# Tuning a minibinder against a YhcH/YjgK/YiaL family protein

The target, a YhcH/YjgK/YiaL family protein from Parachlamydiaceae (possibly a single domain of it): MIIDDLSHANRYLPIHPLFKEAFEFILRAHTQSLPPQKIYLKDERLIAIVEAREGRKRGEVPLEAHKKYIDMQYTLSGQEEIGWKWKGECQHFSEPYQDERDIMFFSDQPSLWIPMVKNKFVIFFPEDAHAPFVSNEHINKIIVKIAIE

The starting 93-residue minibinder: NLSPLDYLIAVYSAADEDELEEAVDEFLAAAEKNPREFIDQFGWVASVIEDKKDAVSEEARERAEEVREALENDDNEAVRDQVRLQKAVWEER

Predicted structure:
């Protein structure tokens, strides 16, 4: 898992060749009023998801994980918290891996909670189980999915 | 009162070539005054200047080169090392 300020994004470009375009999308989106949508920036290899919805309570959000994609998440508005746990310590599937959706769910408790403060981004790798959209507010956010391969 | 990130966002959010040229000019003016504060944003804007040659003046490219030279000759070794690494990463693009 990587957590940093968007002003430091340049430091993470060597990790994956598509991180540049992922961060560029986030930078462009700050002044745009994009509706909720899914945008294929580079076919299935780079997908931007704009989401807007009411936040959920901590106890209502399961941990999720992916096998095929890295998730870059950035909160545009609202006070979001994201729960995190190393997938290797998750013991209780609530839903087994679904290949078509590239998702699995766990009922384990998060090990820590990440406050998505102004300009913070988080990168979740396949080993990073996460519980997003925890808030008392309406949340607008970006998720950029970056194919592992 | 704008942060280095605010200047960078303005460059990427420019709606047209006139706004882009203005945003680049304001970024460079701020970076020329305080190059160290912009070390993490500079590579992004330098990449935009290279990609948008028709929209961004030759003067802006020369100004960006002078900021790069100031950072490359900074008396702090950590600053020089970061600039060298960023130059290698950005030149591959």
């Amino acid at each position: 898992m990587i957590i940093d300020d968007l002003s430091h994004a340049n430091r993470y470009l060597p990790i994956h060749p598509l991180f540049k375009e992922a961060f560029e999308f986030i930078l462009r989106a700050h002044t745009q009023s994009l509706p909720p949508q899914k945008i294929y920036l580079k076919d299935e290899r780079l997908i931007a998801i704009v989401e807007a919805r009411e936040g959920r309570k901590r106890g209502e959000v399961p941990l999720e994980a992916h096998k095929k994609y890295i998730d870059m998440q950035y909160t545009l508005s609202g006070q979001e918290e994201i729960g995190w746990k190393w997938k290797g310590e998750c013991q209780h599937f609530s839903e087994p891996y679904q290949d078509e959706r590239d998702i699995m769910f766990f009922s384990d408790q998060p090990s820590l909670w990440i406050p998505m403060v102004k300009n913070k981004f988080v990168i979740f790798f396949p080993e990073d189980a996460h519980a997003p959209f925890v808030s008392n507010e309406h949340i607008n956010k970006i998720i950029v999915k970056i194919a592992i391969e | 009162n704008l942060s280095p990130l605010d200047y960078l966002i303005a460059v990427y959010s420019a709606a047209d070539e006139d706004e882009l040229e203005e945003a680049v000019d304001e970024f460079l003016a701020a970076a020329e005054k305080n190059p160290r504060e912009f070390i993490d944003q500079f590579g992004w804007v330098a990449s935009v200047i290279e990609d948008k040659k028709d929209a961004v003046s030759e003067e802006a490219r020369e100004r960006a080169e002078e900021v790069r030279e100031a950072l490359e000759n900074d008396d702090n070794e950590a600053v020089r090392d970061q600039v060298r690494l960023q130059k290698a990463v950005w030149e591959e693009r």

The site lay mostly on the target's N-terminal helices and loops. The binder's first helix ran past target Leu6, Glu24, Leu27, His30 and Thr31. Its third helix met target Asn10 and Arg11 through Asp40 and set Trp44 among Ala9, Asn10, Leu13, Lys20, Phe23 and Glu24. Its fifth helix reached target Leu13, Pro14 and Lys20.

All structures and binding effects here were computed, not measured. Each variant was built on the baseline, the best design up to that point.

## 1. Ile49

Methionine in place of binder Ile49 was predicted to improve binding. Neither side chain made steady contact with the target, but nearby binder Ser47 gained a hydrogen bond to target Lys20. The benefit may have been indirect, perhaps a small adjustment of the third helix. Met49 joined the baseline.

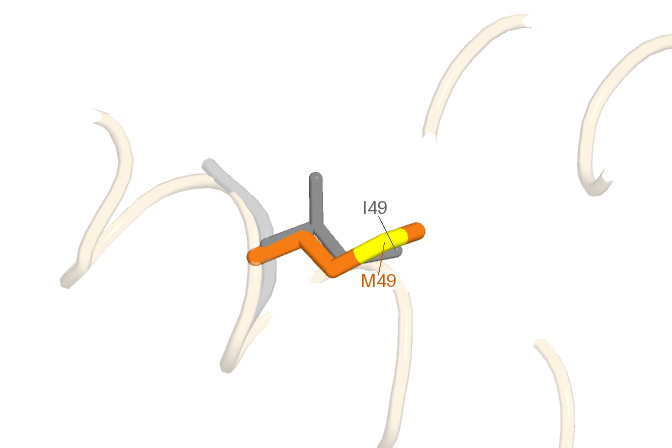
Methionine (orange) in place of binder Ile49 (gray), with no target residue (blue in the close-ups) near enough to draw. Each close-up shows one of several predicted models, with close polar atoms joined by dashes; a bond that most other predictions lack is treated as absent in the text.

## 2. Ile9

With proline in place of binder Ile9, predicted binding was impaired. Proline kept the contact with target His30 and added Arg28, but binder Ser13 lost its hold on target Thr31, and binder Asp40 its hydrogen bond to target Asn10. Proline lacks the backbone hydrogen that helices rely on, so it probably distorted the first helix.

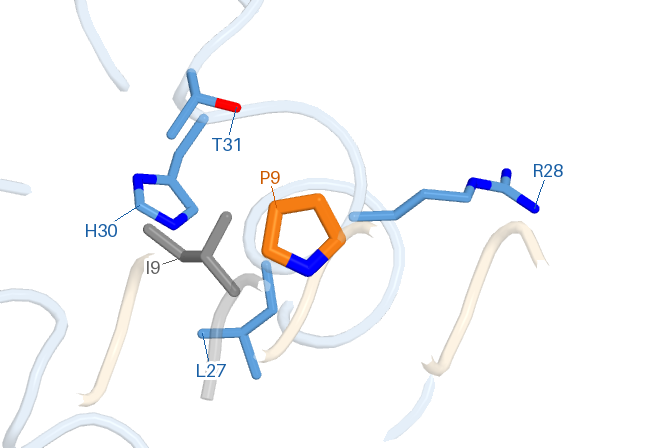
Proline in place of binder Ile9, with target Leu27, Arg28, His30 and Thr31.

## 3. Val24, Ala29 and Gln82

Isoleucine in place of binder Val24, glutamate in place of Ala29 and histidine in place of Gln82 left predicted binding about the same. Only Gln82 had reached the target, grazing Arg11, and none of the replacements made steady contact. The baseline stayed.

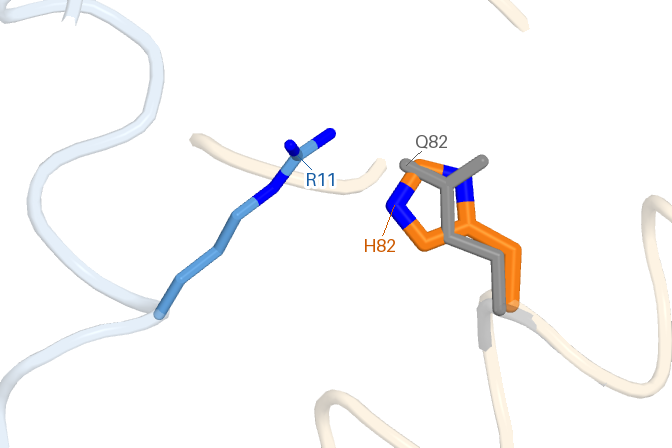
Histidine in place of binder Gln82, with target Arg11.

## 4. Ile9, Asp40 and Gln86

Histidine in place of binder Ile9, serine in place of Asp40 and histidine in place of Gln86 were predicted to impair binding severely. His9 added a hydrogen bond to the backbone of target Leu27, and His86 kept glutamine's bond to target Asn10. Short, uncharged Ser40, however, lost aspartate's salt bridge with target Arg11 and hydrogen bond to Asn10. That loss was a plausible cause, though the mutations came together and the binder's pose also shifted.

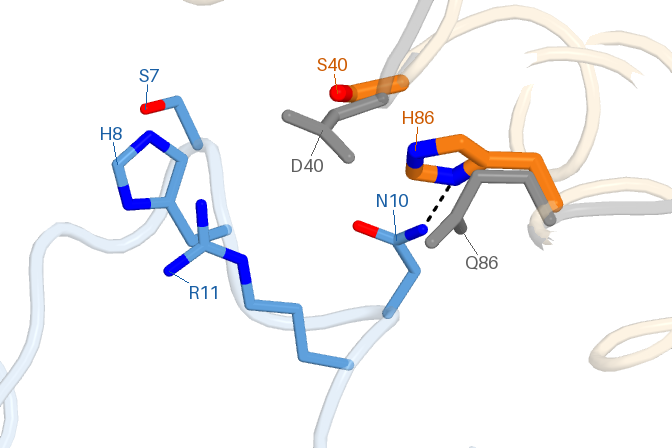
Serine in place of binder Asp40 and histidine in place of Gln86, with target Ser7, His8, Asn10 and Arg11.

## 5. Arg93

Lysine in place of binder Arg93 made little difference to predicted binding. In the baseline, this terminal arginine had rested against target Leu13 and hydrogen-bonded to its backbone. Lysine did neither, suggesting those contacts counted for little.

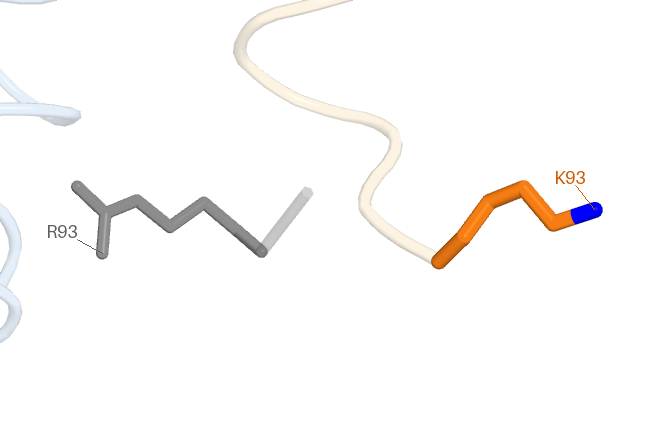
Lysine in place of binder Arg93, with the old binder laid onto the new pose and no target residue near enough to draw.

## 6. Lys33

Predicted binding held roughly level with glutamate in place of binder Lys33. The charge reversal fell on the second helix, where neither side chain engaged the target. Binder Arg93 lost touch with target Leu13, again at no apparent cost.

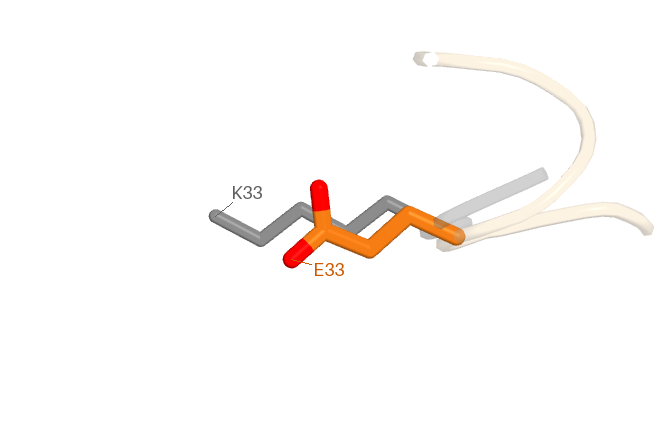
Glutamate in place of binder Lys33, with no target residue near enough to draw.

## 7. Leu5, Gln41 and Ser47

Threonine in place of binder Leu5, asparagine in place of Gln41 and tryptophan in place of Ser47 greatly impaired predicted binding. Leucine had nestled against target Leu6, Ser7 and Asn119; threonine offered less nonpolar surface, though it hydrogen-bonded to target Asp5 and the Ser7 backbone. The shorter Asn41 lost glutamine's bond to that backbone, and Trp47 leaned on target Lys20 without serine's hydrogen bond.

Elsewhere, binder Asp6 gained a salt bridge with target Lys118, but binder Leu8 left target Leu27 and binder Tyr12 lost its bond to target Glu24. No single mutation could be blamed.

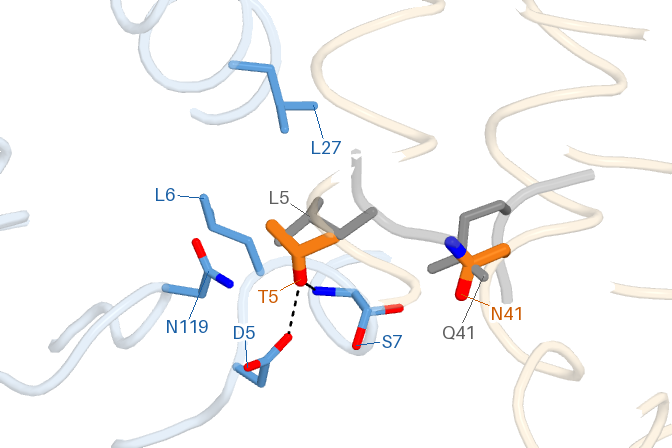
Threonine in place of binder Leu5 and asparagine in place of Gln41, with target Asp5, Leu6, Ser7, Leu27 and Asn119.

## 8. Leu5

Arginine in place of binder Leu5 was predicted to impair binding sharply. It still lay against target Leu6 and Asn119 and added a hydrogen bond to the latter, but lost leucine's contact with Ser7. This spot seemed to prefer a compact hydrophobic group, perhaps because one hydrogen bond could not repay partly burying a charge.

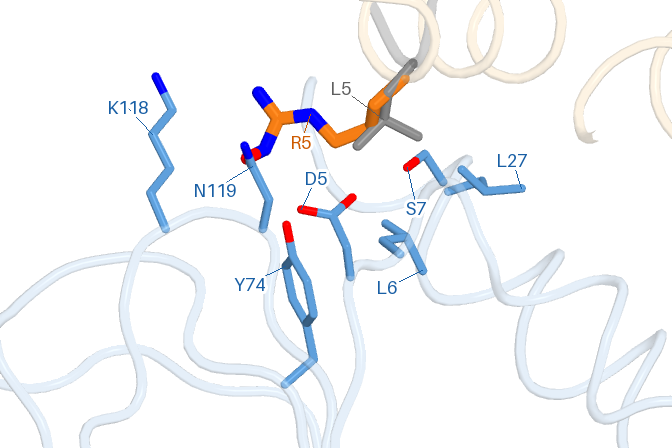
Arginine in place of binder Leu5, with target residues including Leu6, Ser7 and Asn119.

## 9. Ser13, Gln86 and Val89

Alanine in place of binder Ser13, methionine in place of Gln86 and isoleucine in place of Val89 impaired predicted binding. The first two removed polar groups that had hydrogen-bonded to target Thr31 and Asn10, respectively, while Ile89 lost valine's contact with target Pro14. Binder Trp90 also left target Leu13 and Lys20, and binder Asp51 came near the like-charged target Glu24. Any of these could have contributed.

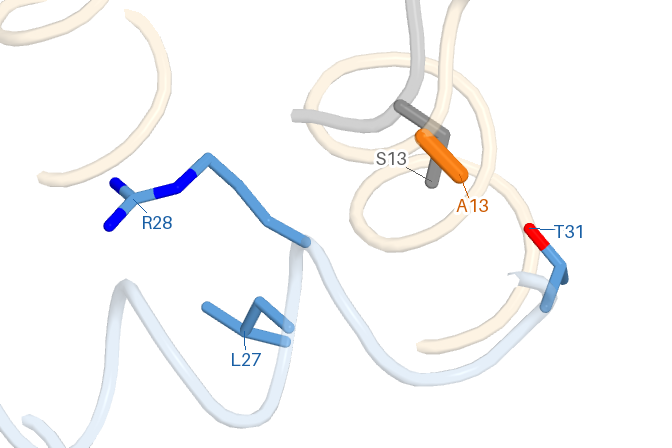
Alanine in place of binder Ser13, with target Leu27, Arg28 and Thr31.

## 10. Ile9

Tyrosine in place of binder Ile9 left predicted binding essentially unchanged. Isoleucine had touched only target His30, whereas tyrosine also reached Leu6 and Leu27 and hydrogen-bonded to His30, Tyr74 and Asn119. Binder Ser13 lost some close contact with target Thr31. There was evidently room for a ring, but its new bonds may only have offset those given up to water. Ile9 stayed.

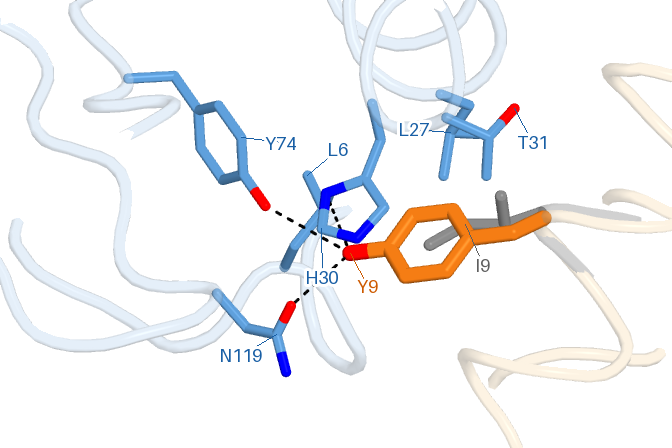
Tyrosine in place of binder Ile9, with target residues including Leu6, Leu27, His30, Tyr74 and Asn119.

## 11. Arg93

Serine in place of binder Arg93 had no clear effect on predicted binding. It still touched target Leu13, without the backbone hydrogen bond. Like lysine, it suggested that the end of the chain needed neither arginine nor that bond.

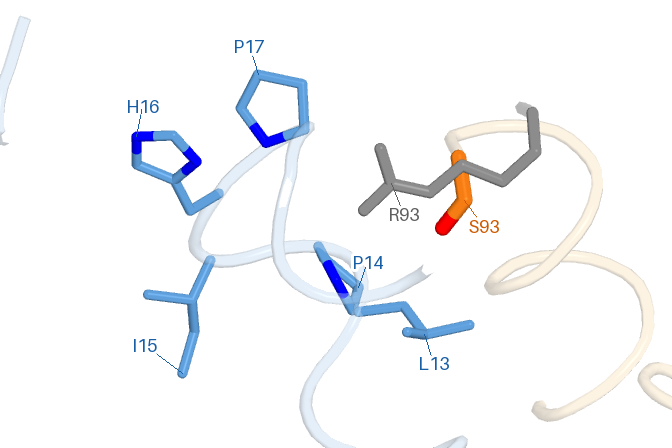
Serine in place of binder Arg93, with target Leu13 through Pro17.

## 12. Tyr12, Ser13 and Arg93

A large drop in predicted binding came with glutamine in place of binder Tyr12, isoleucine in place of Ser13 and histidine in place of Arg93. Gln12 lost tyrosine's hydrogen bond to target Glu24 and its contact with Arg28. Ile13 touched target Arg28 and Thr31 but had no hydroxyl to bond with the latter, and His93 only brushed target Leu13. Binder Asp40 also let go of target Asn10. Given the earlier tolerance at position 93, the first-helix mutations were the likelier causes.

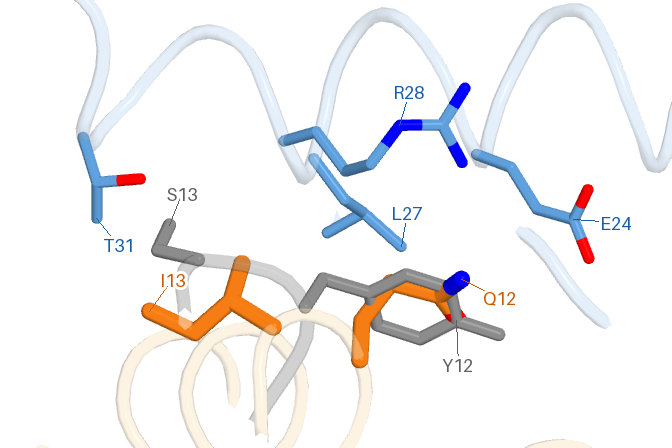
Glutamine in place of binder Tyr12 and isoleucine in place of Ser13, with target Glu24, Leu27, Arg28 and Thr31.

## 13. Asp6, Asn34 and Ala88

Glutamate in place of binder Asp6, histidine in place of Asn34 and serine in place of Ala88 were predicted to improve binding. None of the old residues had made steady target contact, and of the new ones only the longer Glu6 came close, just reaching target Lys118. Their opposite charges may have helped, but so faint a contact did not explain the gain, and no mutation was tested alone. All three entered the baseline.

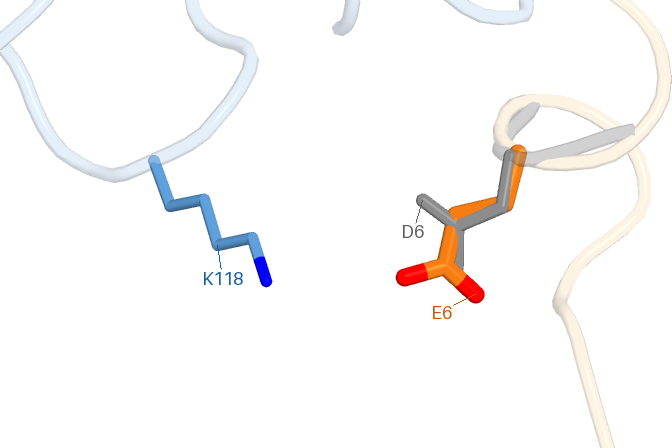
Glutamate in place of binder Asp6, with target Lys118.

## 14. Leu5, Tyr12 and Gln86

Lysine in place of binder Leu5, histidine in place of Tyr12 and glutamate in place of Gln86 impaired predicted binding. Lys5 hydrogen-bonded to target Tyr74 and Asn119 but, like arginine, lost contact with Ser7. The smaller ring of His12 gave up the bond to target Glu24 and the contact with Arg28. Glu86 lost glutamine's bond to target Asn10. Their separate effects remained unresolved.

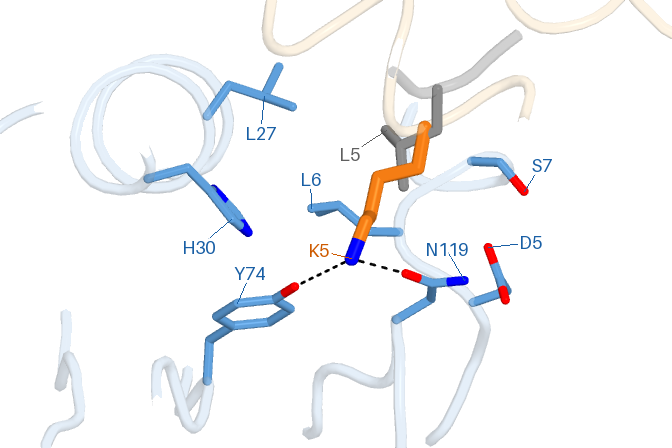
Lysine in place of binder Leu5, with target residues including Leu6, Ser7, Tyr74 and Asn119.

## 15. Tyr12

Leucine in place of binder Tyr12 was predicted to impair binding. It still lay against target Leu27 and Arg28, and its backbone hydrogen-bonded to Arg28, but all contact with Glu24 vanished. Glutamine and histidine had also missed the Glu24 hydrogen bond, suggesting that the position needed both tyrosine's broad ring and its far-reaching hydroxyl.

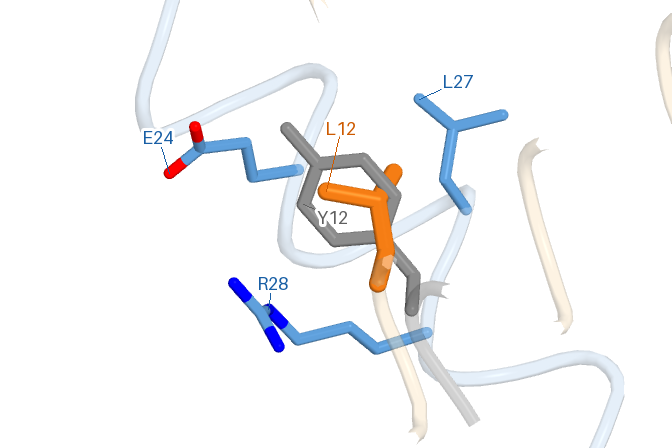
Leucine in place of binder Tyr12, with target Glu24, Leu27 and Arg28.

## 16. Leu8

Tyrosine in place of binder Leu8 was predicted to impair binding heavily, and the binder could not be placed reliably on the target. Leucine had rested against target Leu27. The larger ring may not have fitted there, but the uncertain structure left that a guess.

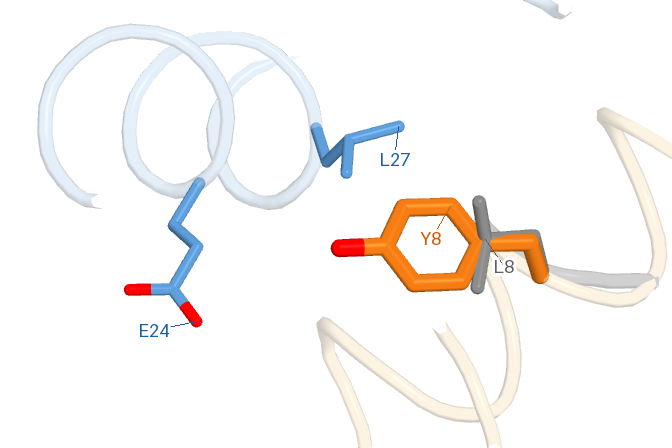
Tyrosine in place of binder Leu8, laid onto the earlier design's pose, with target Glu24 and Leu27.

## What the predictions favored

The best design was variant 13, carrying Glu6, His34, Met49 and Ser88: NLSPLEYLIAVYSAADEDELEEAVDEFLAAAEKHPREFIDQFGWVASVMEDKKDAVSEEARERAEEVREALENDDNEAVRDQVRLQKSVWEER

It had a confidently modelled interface and was predicted to bind better than the start, though all four mutations lay outside the main contacts.

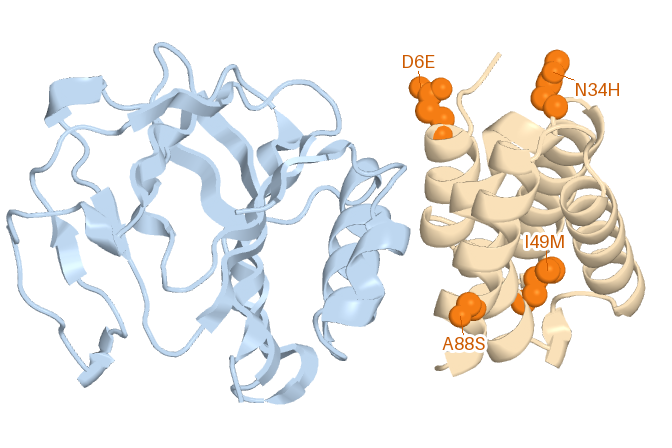
The final complex, with the target pale blue, the binder pale orange and side chains that differ from the start as orange spheres.

On the binder's first helix, the predictions favored leucine at position 5 against target Leu6, Ser7 and Asn119, leucine at 8 against target Leu27, and tyrosine at 12 spanning target Glu24, Leu27 and Arg28. Position 9, beside target His30, accepted isoleucine or tyrosine.

They also appeared to favor a set of polar partners, on weaker evidence from combined mutations: binder Ser13 for target Thr31, Asp40 for Asn10 and Arg11, Gln41 for the Ser7 backbone, Ser47 for Lys20, and Gln86 for Asn10. Binder Trp44 and Trp90 supplied broad aromatic surfaces near target Leu13 and Lys20, but were never mutated. Binder positions 33 and 93 were tolerant.

The predictions argued against a long, positively charged side chain at binder position 5, a bulky ring at 8, proline at 9 and smaller residues at 12. Extra hydrogen bonds alone were no guarantee of better predicted binding.